# Fitting a nanobody around a helical arginine

An arginine on a helix marked the centre of this site, with hydrophobic residues, an aspartate and a histidine nearby. The target was a Stage 0 sporulation protein A homolog from unclassified Lachnospiraceae, possibly just one domain of it. All structures and binding effects here were model predictions, and experiments might show otherwise.

Target sequence: MSRTGKKVMVVDDMPTILEEAKTAIGDRYDFEGAESGGEAIEKARSMRPDIIFIDMHMPDMNGITCMQAIHRIPHMENVPILITMNDVSVITKARAYDHGAIDFLQKPFIMENMFRKIDMHLKLAEVGYLYR

Starting nanobody: QVQLQESGGGLVQAGGSLRLSCAASGRTFDLDIMGWFRQAPGKEREFVAAVFVISGRTYNADSVKGRFTISRDNAKNTVSLQMNSLKPEDTAVYYCAADTLGNNLGDRFQYWGQGTQVTVSS

This is the structural model for those sequences.
Amino acid sequence: MSRTGKKVMVVDDMPTILEEAKTAIGDRYDFEGAESGGEAIEKARSMRPDIIFIDMHMPDMNGITCMQAIHRIPHMENVPILITMNDVSVITKARAYDHGAIDFLQKPFIMENMFRKIDMHLKLAEVGYLYR
Amino acid sequence: QVQLQESGGGLVQAGGSLRLSCAASGRTFDLDIMGWFRQAPGKEREFVAAVFVISGRTYNADSVKGRFTISRDNAKNTVSLQMNSLKPEDTAVYYCAADTLGNNLGDRFQYWGQGTQVTVSS
Repeated sequence: MSRTGKKVMVVDDMPTILEEAKTAIGDRYDFEGAESGGEAIEKARSMRPDIIFIDMHMPDMNGITCMQAIHRIPHMENVPILITMNDVSVITKARAYDHGAIDFLQKPFIMENMFRKIDMHLKLAEVGYLYR
Repeated sequence: QVQLQESGGGLVQAGGSLRLSCAASGRTFDLDIMGWFRQAPGKEREFVAAVFVISGRTYNADSVKGRFTISRDNAKNTVSLQMNSLKPEDTAVYYCAADTLGNNLGDRFQYWGQGTQVTVSS
């Protein structure tokens, strides 16, 4: 069990990115990796992560499609999901927001930024904040 | 699989107005977003405005906010760009562009028109 008892799932088709995230998270949070959108959806059903980071571009489905599928899982309707992407321009953010993304994390990851995002969104979820 | 045809470009005086149109044809049912980009000579192509097909929500680049309005006619699969208070720096080739949700590479839209020239004189 991690120091916080909170579970972070990271979805990215590149195993090196998952390894980097796992190492950086250490024992602060419980870490779960998924290498595809399909795997992420199945893991979300069984594990109920508290926050999820999903890569925008994966071979089996894009991050938006994956996010929408996860939010349809019972008890996962309000889980905070952030989209990770290389480019956080106005249009890339607009496209993600239009489909229900609540925030973003630019790759390559700066771990301080990831922890700040985790802390903020877990606190918002704790007080029942509904992003949309 | 989608073809885009722009119209409405031309020469206009600074402070004037111009309306661009873009007709989409082909397999348009999968489109998620339609919009306009522009490219001035010697510059990189830049985002101008976009409209989301389902939500109808629109977004504008900061440089044109308050001056340009994008709209879409769902029945005709057309998108229009009303350009008011035009400035010489708005001079560029304007491209209609469209993309599907599955493609979603940010501003690397899958479908592009051939462009229409807009020239704003002082």

Numbering ran sequentially along each chain, without an antibody scheme. At the start, binder D32 and D99 formed salt bridges with that arginine, target R95. The binder's CDR2 loop met target A94 and D98, while CDR3 reached toward target N62, I64 and H99. Each mutant was built on the best design so far and compared with it.

## 1. Y59L and L101F

With Y59L in CDR2 and L101F in CDR3, the nanobody was predicted to bind more tightly. Binder residue 59 moved from target A94 to V90, a natural hydrophobic partner for leucine. F101 still lay against target I64 and H99, though without its backbone hydrogen bond to N62, and CDR2 gained backbone bonds to target D98. Both mutations were kept, with neither tested alone.

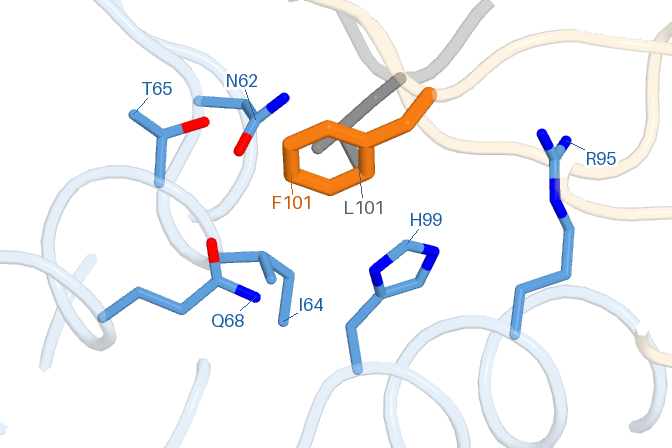
L101F near target N62, I64 and H99, with the old side chain gray, the new one orange and target residues blue. These views use one predicted model apiece and draw its polar contacts as dashes; the text counts only contacts that most of the models share.

## 2. S55T and G102D

The S55T and G102D mutant was predicted to bind more weakly. In CDR2, T55 still hydrogen-bonded to target D98, but the backbone bonds from binder residues 54 and 55 disappeared. In CDR3, D102 lost glycine's backbone bond to target N62. These losses may have been the cost, and the pair was dropped.

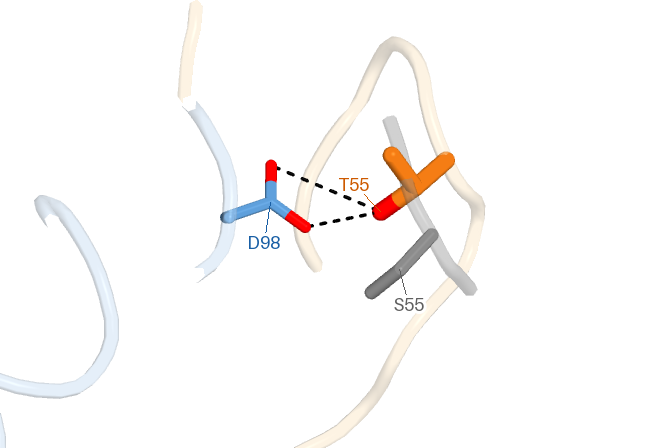
S55T beside target D98.

## 3. N104S and L105I

Two CDR3 mutations, N104S and L105I, left predicted binding about the same. Serine, like asparagine, only grazed target H57, while binder residue 105 exchanged target M56 for I64 and R95. One hydrophobic contact seemed as good as another, and neither mutation was retained.

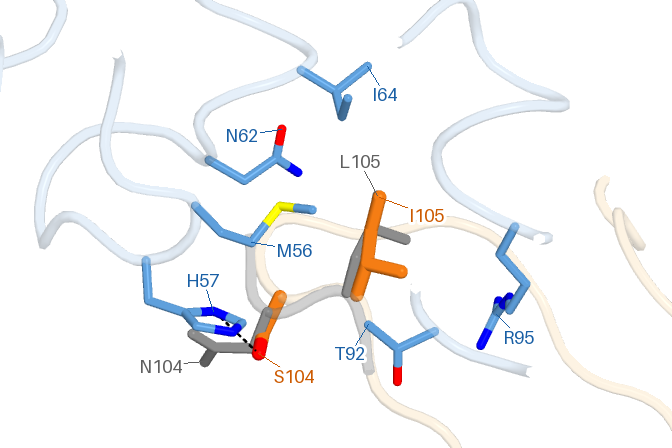
N104S and L105I near target M56, H57, I64 and R95.

## 4. I33Q and F101N

Combining I33Q and F101N gave a nanobody predicted to bind far more weakly. Binder I33, in CDR1, had rested against target R95, and F101 against I64 and H99. The mutant could not be placed reliably and was discarded. Polar amides probably replaced these hydrophobic surfaces poorly.

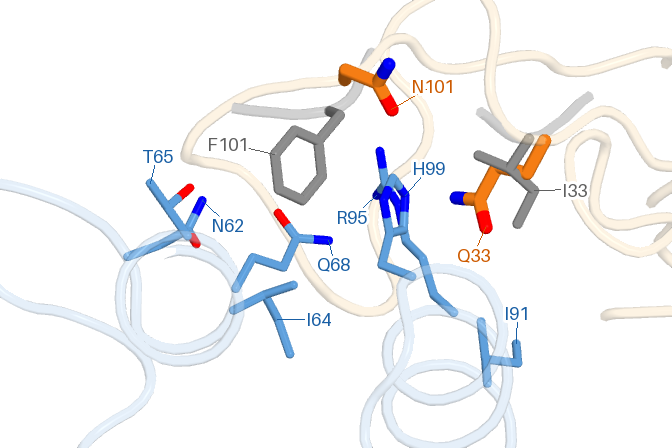
I33Q and F101N with target I64, R95 and H99.

## 5. D32S and L105D

The nanobody carrying D32S and L105D was predicted to bind much more weakly, and was set aside. Its position on the target was uncertain. Serine could not reproduce binder D32's salt bridge to target R95, and aspartate put a charge where leucine had touched target M56. Either could have been responsible.

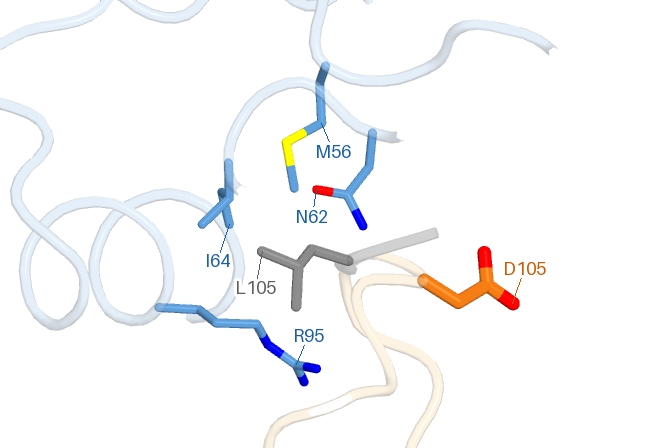
L105D near target M56 and I64.

## 6. S55H and N104W

Tighter binding was predicted for S55H with N104W. Binder H55 lay against target D98 and hydrogen-bonded to both its side chain and its backbone. Where asparagine had hardly reached the target, W104 spread across M56, I64, R95, A96 and H99, with a backbone bond to H57. The broad indole ring plausibly suited this largely hydrophobic patch, although the credit could not be divided. Both mutations were carried forward.

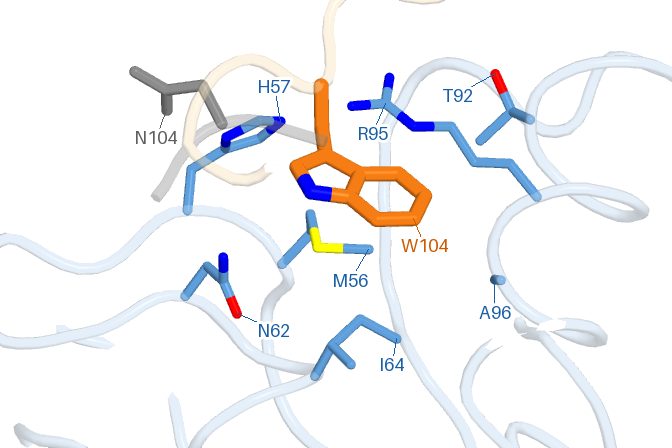
N104W among target M56, I64, R95 and A96.

## 7. H55N and N103Q

H55N together with N103Q was predicted to bind far more weakly. Binder N55 kept a hydrogen bond to target D98 but lost histidine's packing and its bond to that residue's backbone. In CDR3, residue 103 traded a backbone bond with target R95 for a bond to the backbone of target P59, and W104 left target M56. The loop appeared to have shifted, and the pair was rejected.

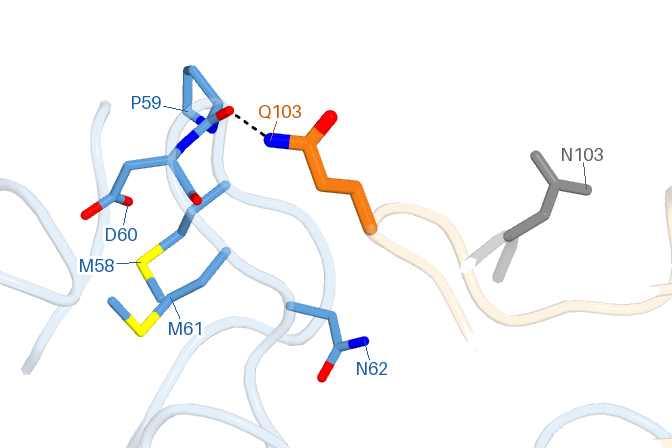
N103Q near target P59 and N62, with the old binder laid onto the new pose.

## 8. F101L and G102E

The mutant with F101L and G102E was predicted to bind more tightly, and became the best design so far. The restored leucine kept phenylalanine's contacts with target N62, I64 and H99, while E102, like glycine, only brushed N62. These local contacts did not explain the gain. Farther away, binder I54 and H55 gained backbone bonds to target D98, which may have helped, although binder R57 lost its salt bridge there.

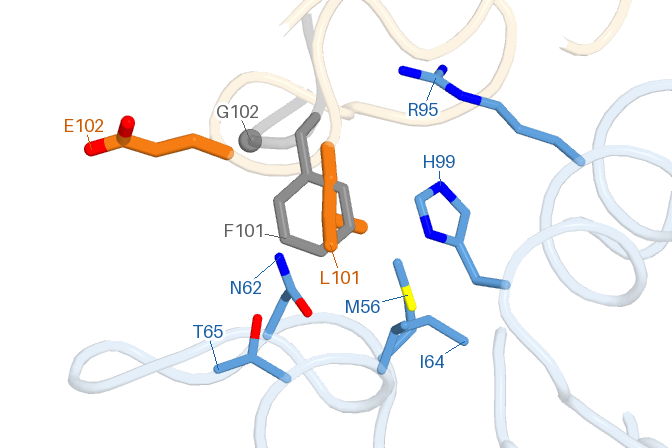
F101L and G102E near target N62, I64 and H99.

## 9. F52S and R108G

Much weaker binding was predicted for F52S with R108G, so neither was kept. In CDR2, F52 had covered target A94, R95 and D98. Serine offered only a hydrogen bond to D98, and binder I54 lost its contacts too. Binder residue 108 had no stable target partner in either form, making the missing ring the likelier cause.

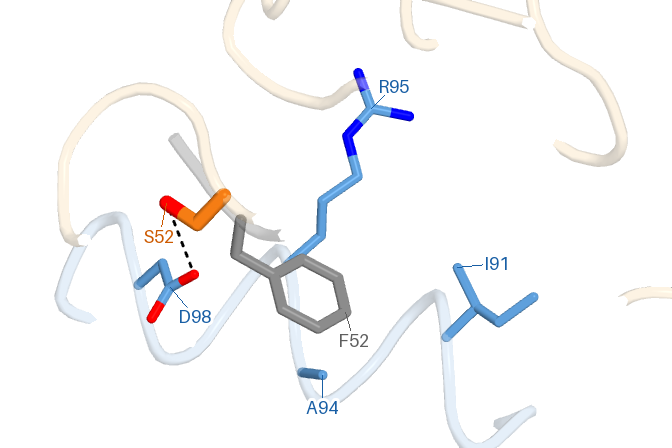
F52S facing target A94, R95 and D98.

## 10. D99M and L101F

With D99M and L101F, the nanobody was predicted to bind far more weakly, and the pair was abandoned. No dependable binding position emerged. Because phenylalanine had been tolerated at binder position 101 earlier, suspicion fell on methionine, which could not replace binder D99's salt bridge to target R95.

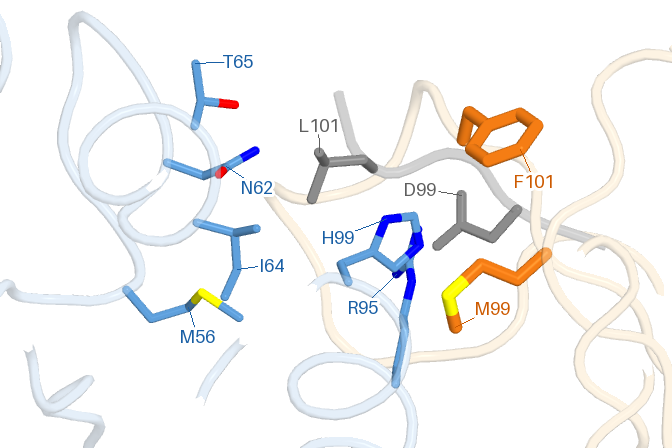
D99M and L101F with target I64, R95 and H99.

## 11. I54R and R108H

The I54R and R108H mutant was also predicted to bind much more weakly and was discarded. Binder I54 had nestled against target D98 and H99, with a backbone bond to D98. Arginine scarcely reached either, despite D98's opposite charge, and binder H55 lost its backbone bond. Residue 108 again made no lasting contact, so the fit at 54 probably mattered more.

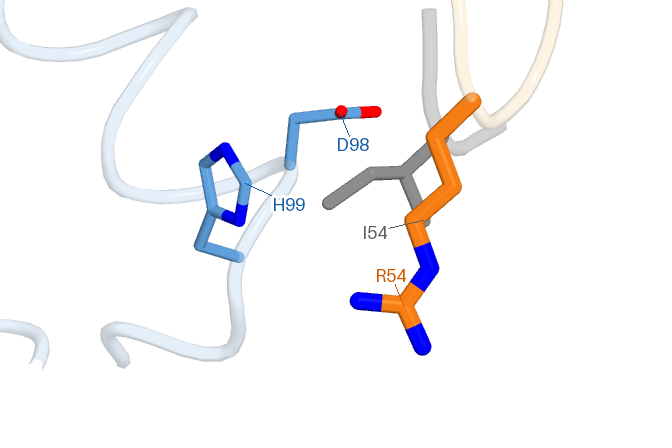
I54R beside target D98 and H99.

## 12. W104H and L105T

For W104H with L105T, the prediction was far weaker binding. Tryptophan had by then settled against target M56, T92, R95 and A96, whereas the smaller, more polar histidine merely skimmed target H57 and N62. Binder residue 105 stayed marginal, and CDR2 lost backbone bonds to target D98. Losing the indole seemed the main cost, and the pair was dropped.

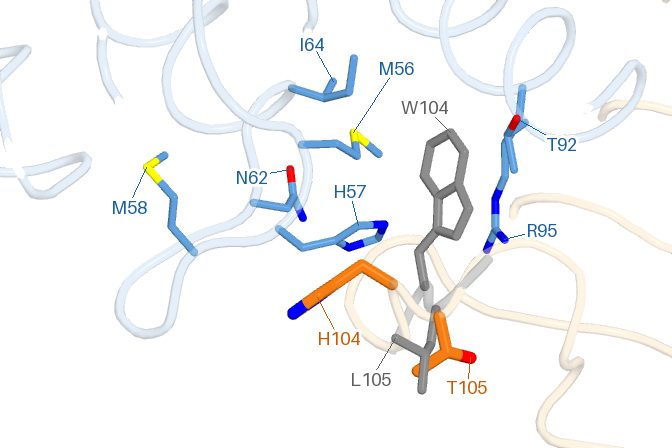
W104H and L105T near target M56, H57, T92 and R95.

## 13. I54L and D99N

Though chemically conservative, I54L and D99N were together predicted to weaken binding greatly. Binder L54 still touched target H99 but let go of D98. Neutral N99 lost the salt bridge to target R95 and nearly all contact with it. Shape at 54, charge at 99 or both may have mattered, and neither mutation was kept.

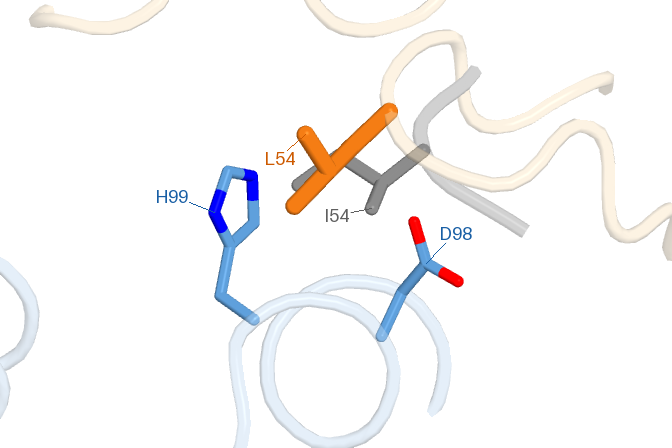
I54L beside target D98 and H99.

## 14. D99W and L101E

A nanobody bearing D99W and L101E was predicted to bind far more weakly and was rejected. It could not be positioned with confidence. Tryptophan removed a negative charge from beside target R95, while glutamate introduced one where leucine had met target I64. Both were plausible mismatches.

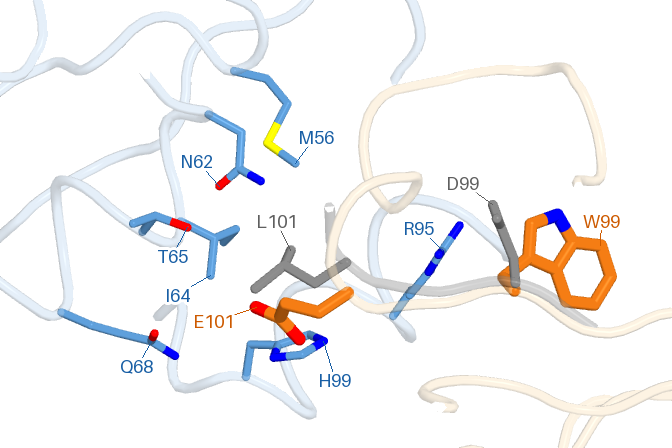
D99W and L101E with target I64, R95 and H99, the mutant laid onto the earlier design's pose.

## 15. F52D and L59E

F52D with L59E gave a mutant predicted to bind much more weakly, and it was not retained. Its placement was again unreliable. Binder F52 had covered target A94, R95 and D98, and L59 had touched V90 and I91. Carboxylates probably suited this largely nonpolar helix face badly, with possible repulsion from target D98.

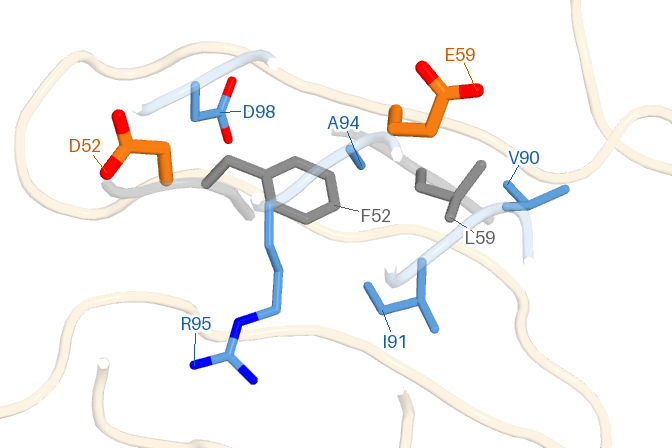
F52D and L59E facing target V90, I91, A94 and D98.

## What the target wanted

The best design overall was mutant 8, which differed from the start by S55H, Y59L, G102E and N104W. It was predicted to bind far more tightly than the starting nanobody, with a confidently modelled interface.

Final nanobody: QVQLQESGGGLVQAGGSLRLSCAASGRTFDLDIMGWFRQAPGKEREFVAAVFVIHGRTLNADSVKGRFTISRDNAKNTVSLQMNSLKPEDTAVYYCAADTLENWLGDRFQYWGQGTQVTVSS

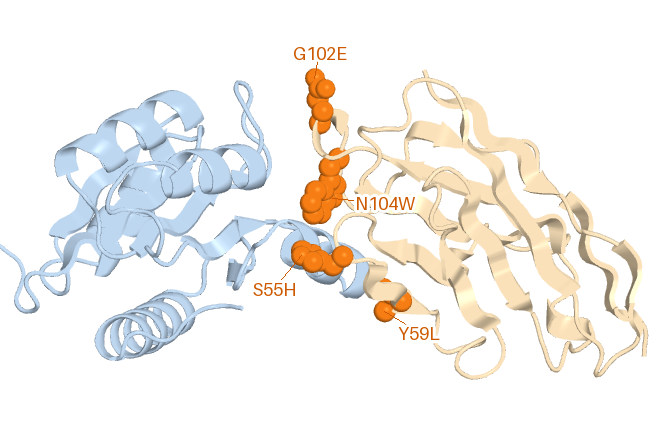
The final complex, with the target pale blue, the binder pale orange and side chains that differ from the start as orange spheres.

Mutations always came in pairs, so preferences at single positions remained inferences. The predictions favored aspartates at binder positions 32 and 99 to pair with target R95, with I33, F52 and W104 packed around that arginine. Target D98 was best served by CDR2 backbone hydrogen bonds, with isoleucine at 54 and histidine at 55. Hydrophobic side chains suited the rest: binder F47 and L59 on the V90 and I91 patch, leucine or phenylalanine at 101 against target I64 and H99, and tryptophan at 104 reaching target M56 and A96.

The predictions argued against neutralizing either aspartate, shrinking the rings at 52 or 104, disturbing the CDR2 fit around target D98, and putting polar or charged side chains at binder positions 33, 52, 59 or 101.